User: The target is a DUF3800 domain-containing protein from Photobacterium.

Target sequence: MNYIAIFLDETGKELSNNTTGQYINIQLGEFNDIHQATDRARQLFDGYEVEEGIIWSKTGCGGLLITSDRKNNKHFH

Starting nanobody, numbered sequentially along the chain: QLQLVESGGGLVQAGGSMRLSCAASRNVVFYEMGWHRQAPGKQRELVAKILDGNTDYADSVKGRFTISRDNTKNTVYLQMNSLKVEDTAVYYCAAYDVPQGQSYWGQGTQVTVSS

In silico complex, binder last:
């Protein structure tokens, strides 16, 4: 499955582009499951996993939400 | 902790081209990378920025400059074409930590465009 990392603000809310309304995100690529995708993101982002698919920055000023295309594509087309 | 080193600057004739490089000391996948410039007596200004595949440019450089990145090399590039004397400045590489709001800067590289 294809996974993305969505940036979270300091309250844990998804950051959006004000012009497009789209979540500000980074493409992680294809992984067998969310655990592998999250492990890849933890290698690249300076933070720690606080729950499955959520990585929080070491400064507490925000984080990442790891999610797949299938879970987020229900009504986004 | 993140260190940025620019290279590729120098002297170029108006109408010419030049490519700047910015080497990061670690991966920058989750950073918004950018180029800024400061001409003598002027404020530092944004030239171009890139986050993942999304780019944005100052109006004065649109169509002439291209920002790109190679995350496997921890490197960001600025391709500058159709250079003008007005492009003469010190060019700085910047990395912006989106959630934290922290910026990291290189020491800059001089670009001089002669008529």
């Amino acid at each position: 499955m294809n996974y993305i990392a969505i940036f979270l603000d300091e309250t844990g809310k998804e950051l959006s582009n004000n012009t497009t309304g789209q979540y500000i995100n980074i493409q992680l690529g294809e992984f067998n499951d969310i655990h592998q995708a999250t492990d890849r993101a933890r290698q690249l982002f300076d933070g720690y996993e606080v729950e499955e698919g959520i990585i929080w920055s070491k400064t507490g000023c925000g984080g990442l939400l790891i999610t797949s295309d299938r879970k987020n594509n229900k009504h986004f087309h | 902790q993140l260190q940025l080193v620019e290279s590729g600057g120098g002297l170029v004739q108006a109408g010419g081209s030049m490519r700047l490089s910015c080497a990061a000391s670690r991966n920058v996948v989750f950073y918004e990378m950018g180029w800024h410039r400061q001409a003598p007596g002027k404020q530092r200004e944004l030239v171009a920025k890139i986050l993942d595949g999304n780019t944005d440019y100052a109006d004065s450089v649109k169509g002439r400059f291209t920002i790109s990145r190679d995350n496997t090399k921890n490197t960001v590039y600025l391709q500058m074409n159709s250079l003008k004397v007005e492009d003469t400045a010190v060019y700085y590489c910047a990395a912006y930590d989106v959630p934290q709001g922290q910026s990291y800067w290189g020491q800059g590289t001089q670009v001089t465009v002669s008529s």

Expert: The structures and outcomes here are all computed, so a prediction rather than an assay decides each verdict.

User: What does Val98→Phe + Pro99→Ile do in the binder's CDR3?

Expert: It ranks worse than the start, which remains the reference. Originally both residues touch target Phe7, and the proline also meets target Phe45 and Gly62. The swaps add hydrophobic bulk and free the backbone from proline's ring, but the design has no reliable pose, so contacts cannot explain the drop.

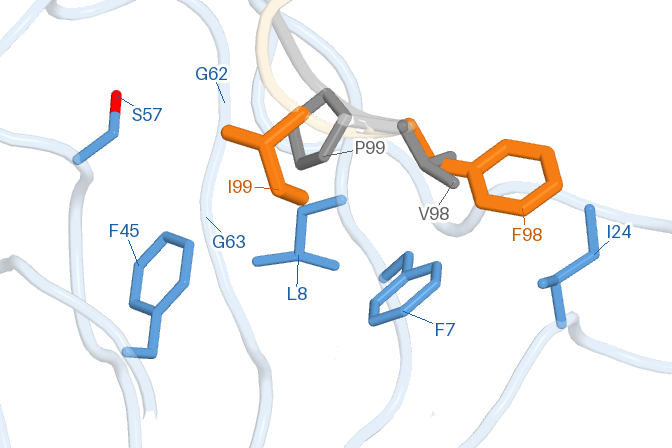
Val98→Phe + Pro99→Ile near target Phe7, Ile24 and Phe45, with old side chains gray, new ones orange and target residues blue. Throughout, dashed lines are the polar contacts of just the one model drawn; the text follows the consensus of the predictions, so the two can differ.

User: What about Val29→Trp in CDR1 + Gln100→Lys in CDR3?

Expert: Computed binding goes down sharply. In the reference, the valine rests on target Leu44 and the glutamine on target Thr59 and Cys61. The large indole or the new positive charge may be unwelcome, but the variant's placement is too uncertain to tell.

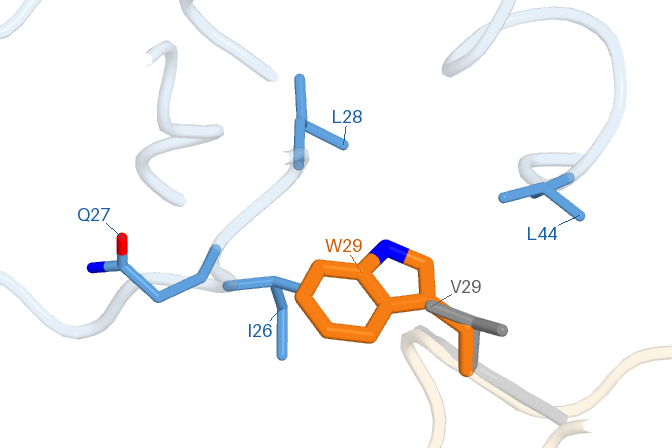
Val29→Trp laid onto the reference pose, near target Ile26, Leu28 and Leu44.

User: And Val98→Pro + Gln100→Pro?

Expert: This design comes out far behind in the prediction. It replaces the side chains facing target Phe7, Thr59 and Cys61 and creates three consecutive prolines. That probably restricts the shapes CDR3 can adopt, though there is no dependable structure to confirm it.

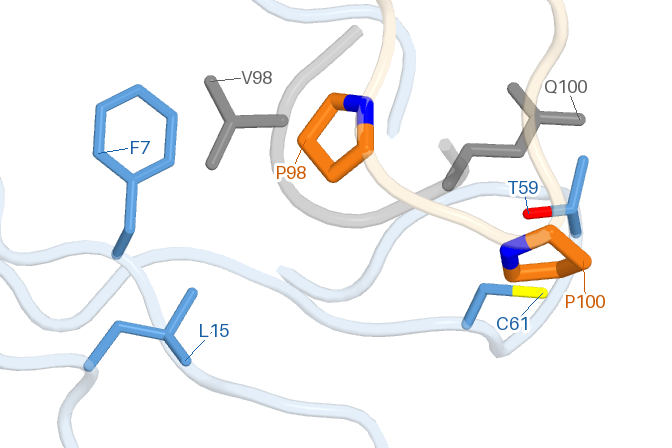
Val98→Pro + Gln100→Pro overlaid on the reference pose, beside target Phe7, Thr59 and Cys61.

User: How does Phe30→Leu in CDR1 + Asp52→Leu in CDR2 fare?

Expert: Predicted affinity falls steeply, and the pose is unresolved. Binder Phe30 normally occupies a hydrophobic patch formed by target Ala5, Phe7, Ile26, Ala41, Leu44, Phe45 and Leu64, while binder Asp52 hydrogen-bonds to the backbone of target Gln27. Leucine is smaller than phenylalanine and its side chain cannot hydrogen-bond, so either swap could be costly.

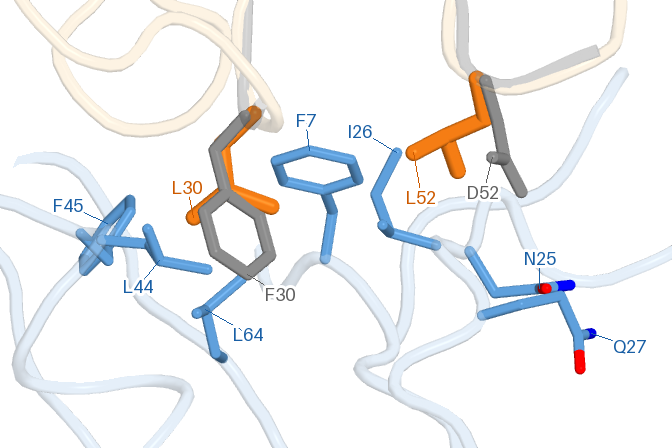
Phe30→Leu + Asp52→Leu placed on the reference pose, with target Phe7, Ile26, Gln27 and Phe45.

User: What happens with Asn27→Asp + Phe30→Tyr, both in CDR1?

Expert: Computed binding goes down. The swaps roughly preserve shape, but add a charge where the asparagine touches target Leu44 and a hydroxyl where the ring meets the hydrophobic patch. Extra polarity may suit that surface poorly, although the new contacts are uncertain.

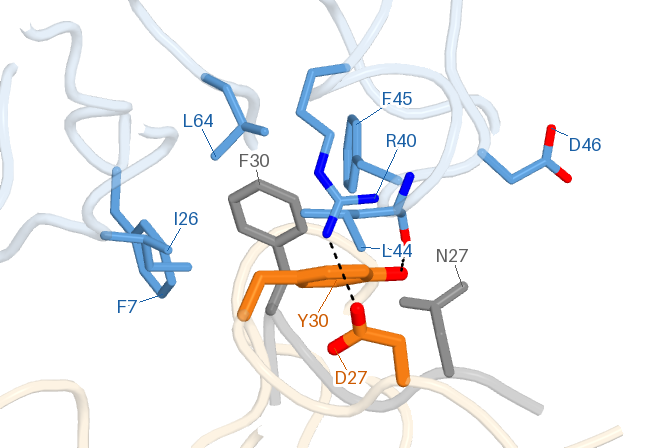
Asn27→Asp + Phe30→Tyr with target Phe7, Arg40, Leu44 and Phe45.

User: How about Asp52→Ser + Pro99→Leu?

Expert: It ranks far worse, with no trustworthy pose. Serine may be too short to reach the target Gln27 backbone as aspartate does, and leucine may fit differently where proline meets target Phe7, Phe45 and Gly62. The two effects cannot be separated.

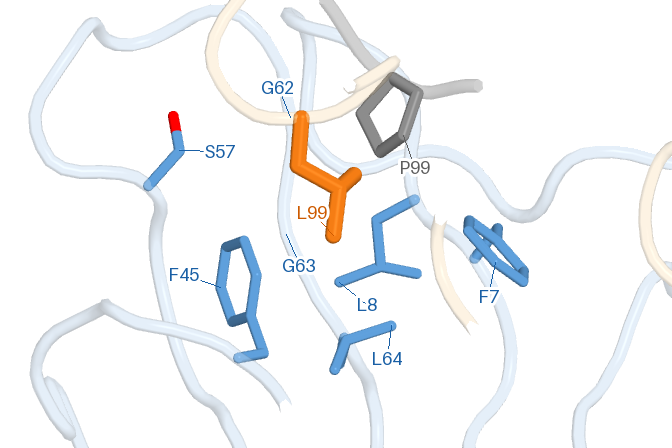
Pro99→Leu among target Phe7, Phe45, Gly62 and Gly63.

User: What does Pro99→Ile + Gln100→Glu give?

Expert: Predicted affinity rises greatly, and this design becomes the reference. Binder Ile99 keeps proline's contacts with target Phe7, Phe45 and Gly62 and extends to Cys61 and Gly63. Binder Glu100 still lies against target Thr59 and Cys61, and now hydrogen-bonds to that threonine. Elsewhere, binder Phe30 loses touch with target Ala41.

Fuller packing by the branched side chain and a carboxylate that readily accepts hydrogen bonds plausibly contribute, but neither swap is tested alone. Both carry forward.

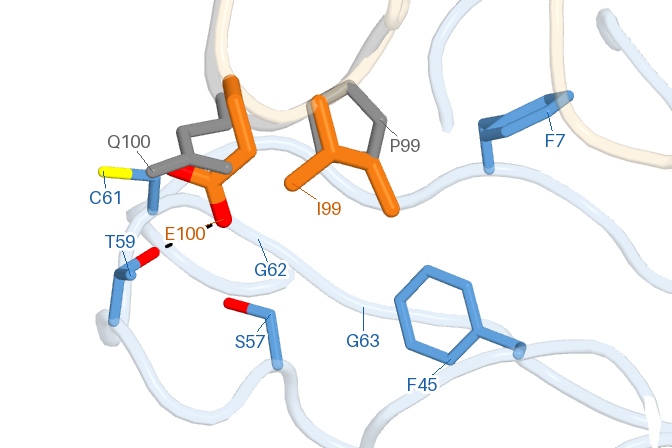
Pro99→Ile + Gln100→Glu with target Phe7, Phe45, Thr59, Cys61 and Gly63.

User: From there, what about Phe30→Ile + Asp52→Phe?

Expert: The pair is predicted to diminish binding greatly, and the binder cannot be placed with confidence. Isoleucine lacks the broad ring that covers the target's hydrophobic patch. Phenylalanine at binder position 52 brings bulk near target Ile26 but no polar group for the Gln27 backbone. Either could matter.

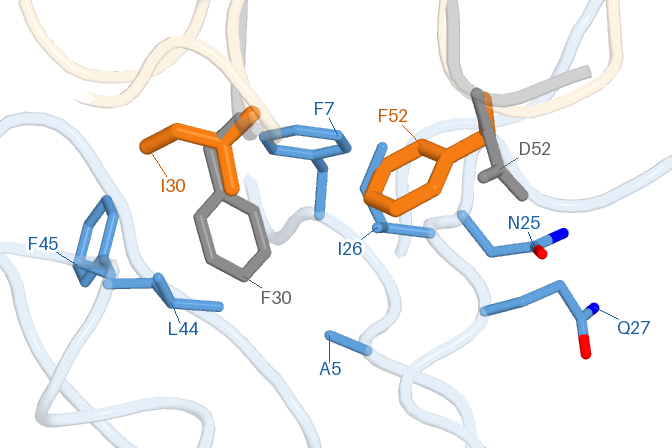
Phe30→Ile + Asp52→Phe laid onto the reference pose, near target Phe7, Ile26, Gln27 and Leu44.

User: And Leu51→Tyr in CDR2 + Ile99→Thr?

Expert: It comes out far behind in the prediction. In the reference, both residues press on target Phe7, and the leucine also touches target Ile26. Each swap brings a hydroxyl to this greasy surface, a possible penalty that the uncertain pose cannot confirm.

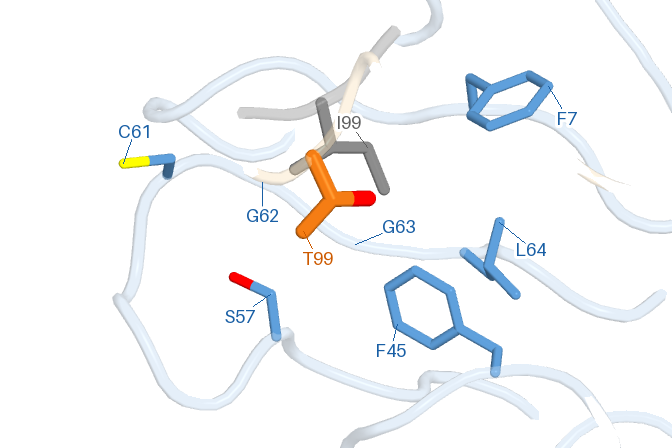
Ile99→Thr overlaid on the reference pose, with target Phe7, Phe45, Cys61 and Gly62.

User: What comes of Phe30→Val + Ile99→His?

Expert: Computed binding goes down a long way, leaving no credible pose. Both original side chains contact target Phe7 and Phe45. Valine is much smaller than phenylalanine and histidine more polar than isoleucine, so the hydrophobic center of the interface is probably less well covered.

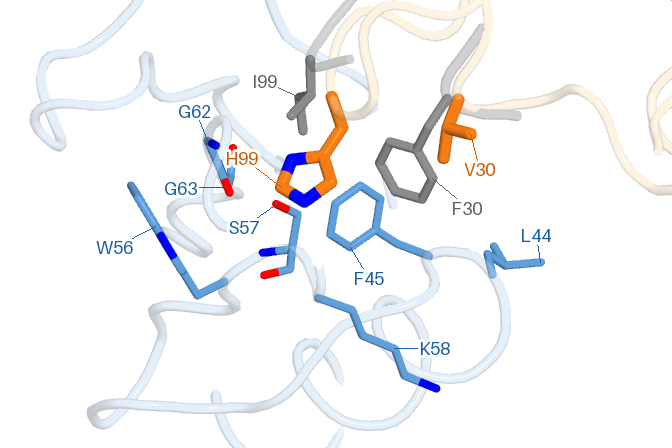
Phe30→Val + Ile99→His set on the reference pose, near target Leu44, Phe45, Ser57 and Gly62.

User: How does Asn27→Arg + Asp52→Tyr do?

Expert: This one ranks far worse. The asparagine sits against target Leu44, and the aspartate against target Ile26 and Gln27. Much larger residues could crowd these spots or disrupt the hydrogen bond to the target backbone, but their placement is unresolved.

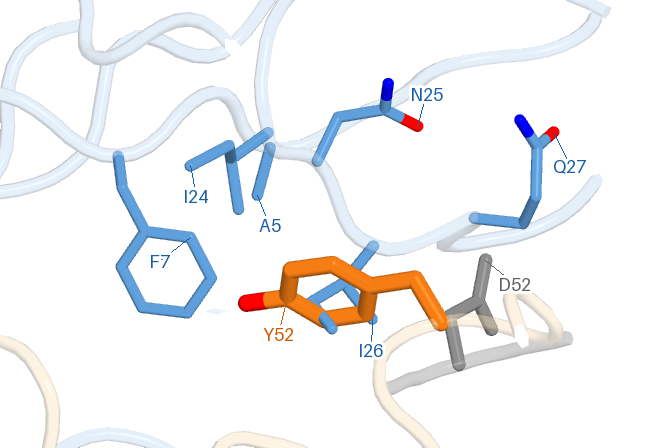
Asp52→Tyr laid onto the reference pose, beside target Asn25, Ile26 and Gln27.

User: What about Phe30→Val + Glu100→His?

Expert: Predicted affinity falls sharply. Binder Ile99 is retained this time, yet the complex is still not confidently modelled. Valine likely underfills the hydrophobic patch, while histidine removes the negative charge from the residue that hydrogen-bonds to target Thr59.

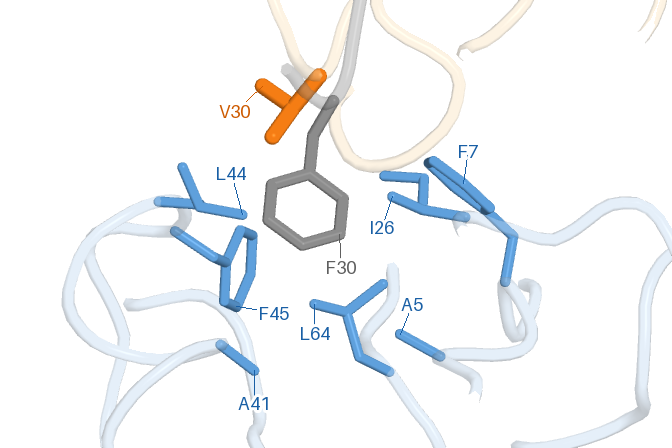
Phe30→Val among target Phe7, Ile26, Leu44, Phe45 and Leu64.

User: And Ile99→Leu + Glu100→Leu?

Expert: The design lands far behind in the prediction, without a reliable pose. At binder position 99, leucine keeps the size but moves the branch point, which may alter the fit against target Phe7 and Phe45. At 100, its side chain cannot hydrogen-bond to target Thr59. Hydrophobicity alone seems insufficient for this stretch.

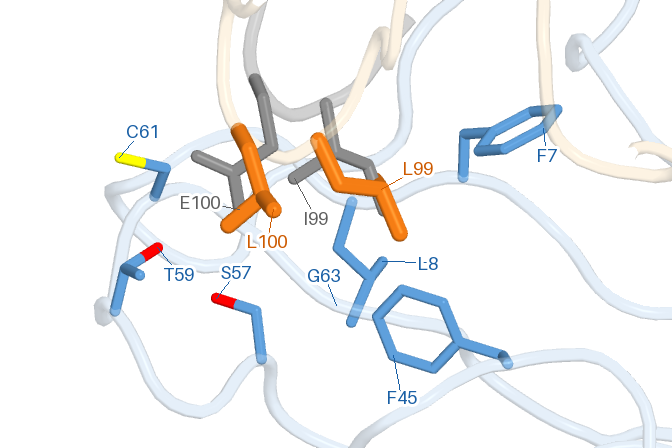
Ile99→Leu + Glu100→Leu with target Phe7, Phe45, Thr59 and Cys61.

User: What is the result for Val98→Pro + Glu100→Ser?

Expert: Computed binding goes down steeply. Proline constrains the backbone where valine touches target Phe7, and serine has neither glutamate's charge nor its reach toward target Thr59 and Cys61. These are only candidate causes, since the new arrangement is unclear.

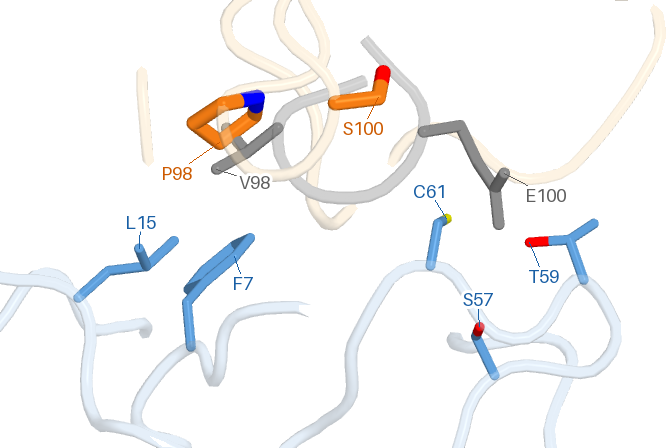
Val98→Pro + Glu100→Ser near target Phe7, Leu15, Thr59 and Cys61.

User: How about Val98→Phe + Gln102→Arg, both in CDR3?

Expert: These swaps are predicted to boost binding, and both pass into the new reference. Binder Phe98 keeps valine's contact with target Phe7 and also reaches target Ile24, although binder Glu100 loses its hydrogen bond to target Thr59. Binder residue 102 makes no consistent target contact as glutamine or arginine.

The ring's wider hydrophobic contact is a plausible explanation, but an indirect effect of arginine cannot be excluded. Binder Phe98 and Ile99 also appear in the first design, which ranks worse with glutamine at 100 and 102, so their value appears to depend on the rest of the loop.

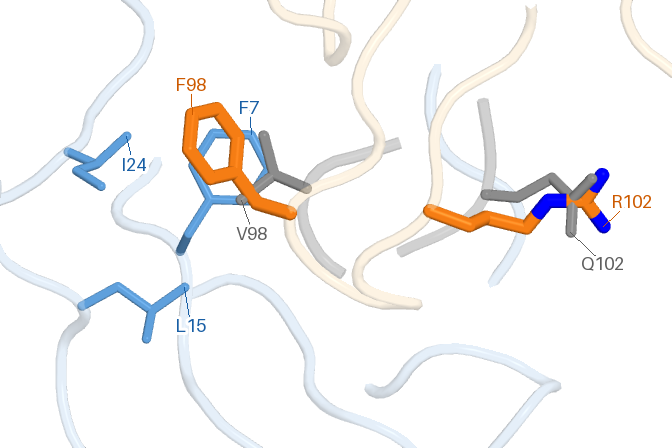
Val98→Phe + Gln102→Arg with target Phe7, Leu15 and Ile24.

User: On that background, what does Val29→Ala + Glu100→Thr do?

Expert: It ranks far worse. Both side chains get shorter, so alanine may fall short of target Leu44 and threonine may lose glutamate's contact with target Thr59. No dependable pose shows whether either happens.

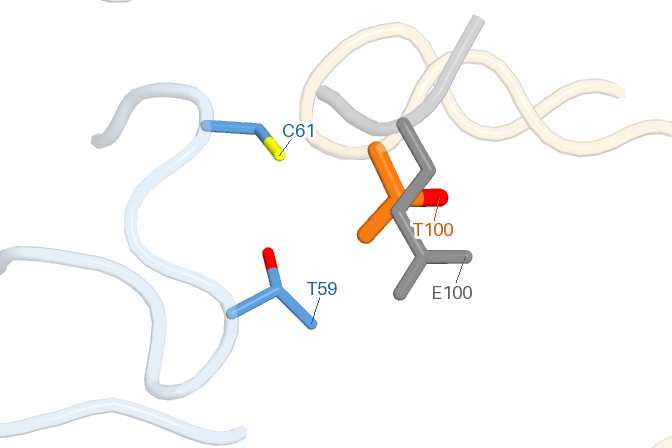
Glu100→Thr overlaid on the reference pose, beside target Thr59 and Cys61.

User: And Val29→Phe + Phe98→Trp?

Expert: Predicted affinity falls a long way. Here both side chains grow, one beside target Leu44 and the other against target Phe7 and Ile24. At least one may exceed the available room, though the modelled complex is too uncertain to locate a clash.

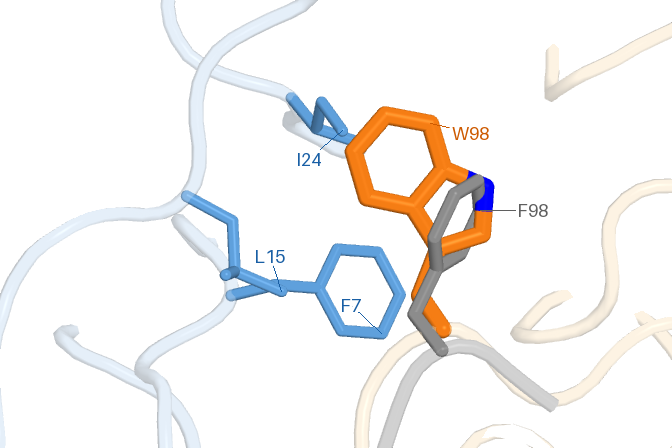
Phe98→Trp placed on the reference pose, with target Phe7, Leu15 and Ile24.

User: What happens with Phe30→Met + Ile99→Phe?

Expert: Computed binding goes down sharply. Binder Met30 holds on to target Phe7, Ile26, Leu44 and Phe45 but misses Ala5, Ala41 and Leu64, all of which the ring reaches in the current reference. Binder Phe99 keeps target Phe45 and Gly63 and gains Leu64, while giving up Phe7, Cys61 and Gly62.

Nearby, binder Phe98 picks up target Leu15, but binder Asn27 and Glu100 separate from target Leu44 and Thr59, respectively. Both replacements are hydrophobic, which suggests that shape matters as well.

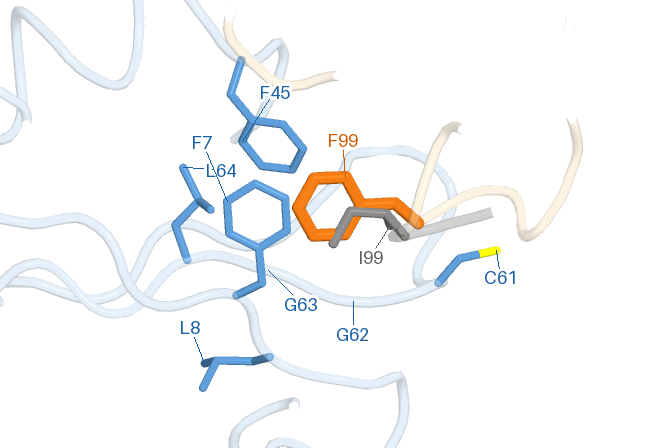
Ile99→Phe among target Phe7, Phe45, Gly63 and Leu64.

User: How does Val29→Glu + Phe30→Leu fare?

Expert: It comes out behind in the prediction, so the reference stands. Binder Glu29 retains the contact with target Leu44 and adds a salt bridge to target Arg40. Binder Leu30 covers much of the hydrophobic patch but misses target Ala5 and Ala41.

Elsewhere in the binder, Ile99 trades target Cys61 for Leu64, Glu100 regains its hydrogen bond to target Thr59, and Asn27 leaves target Leu44. The new polar interactions apparently do not make up for the lost packing, though neither swap is isolated.

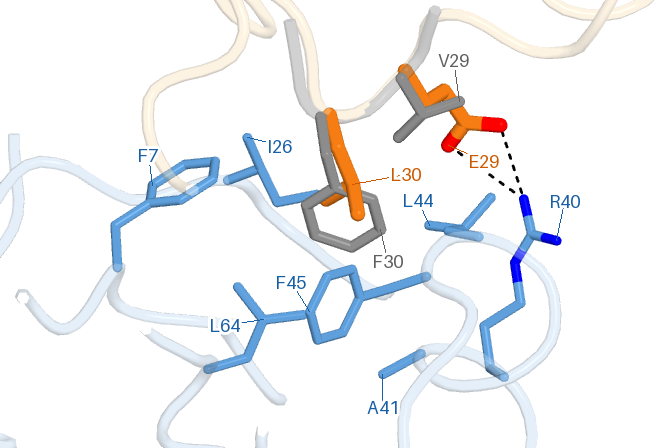
Val29→Glu + Phe30→Leu with target Arg40, Ala41, Leu44 and Phe45.

User: Which design is best overall?

Expert: The one carrying Val98→Phe + Pro99→Ile + Gln100→Glu + Gln102→Arg. It ranks far better than the start, and its interface is predicted with moderate confidence.

Its sequence: QLQLVESGGGLVQAGGSMRLSCAASRNVVFYEMGWHRQAPGKQRELVAKILDGNTDYADSVKGRFTISRDNTKNTVYLQMNSLKVEDTAVYYCAAYDFIEGRSYWGQGTQVTVSS

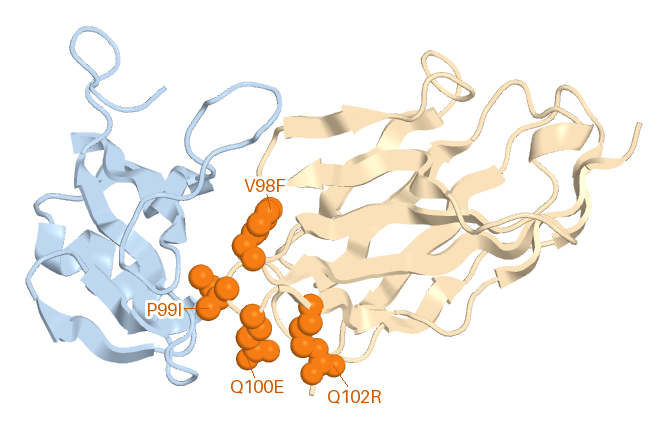
The whole final complex, with the target pale blue, the binder pale orange and side chains that differ from the start as orange spheres.

User: What does this target want from a binder?

Expert: The predictions favor closely fitted hydrophobic side chains around target Phe7, Ile26, Leu44 and Phe45. Binder Phe30 spans that patch, and every design replacing it ranks worse. Binder Ile99 links target Phe7 and Phe45 to the Cys61–Gly63 stretch, while binder Phe98 covers target Phe7 and Ile24. That CDR3 pair is favored alongside binder Glu100, which touches target Thr59, and binder Arg102, whose role the contacts do not explain.

Around this center, the predictions favor compact binder residues, Asn27 and Val29, against target Leu44, the aliphatic binder Leu51 on target Ile26, and the short, polar binder Asp52 hydrogen-bonding to the target Gln27 backbone.

They disfavor designs with smaller, more flexible or more polar residues at binder position 30, aromatics at 29 or 52, proline or tryptophan at 98, and departures from Asp52, Ile99 or Glu100. Because every design changes two residues at once, these preferences are firmer for the combinations than for any single swap.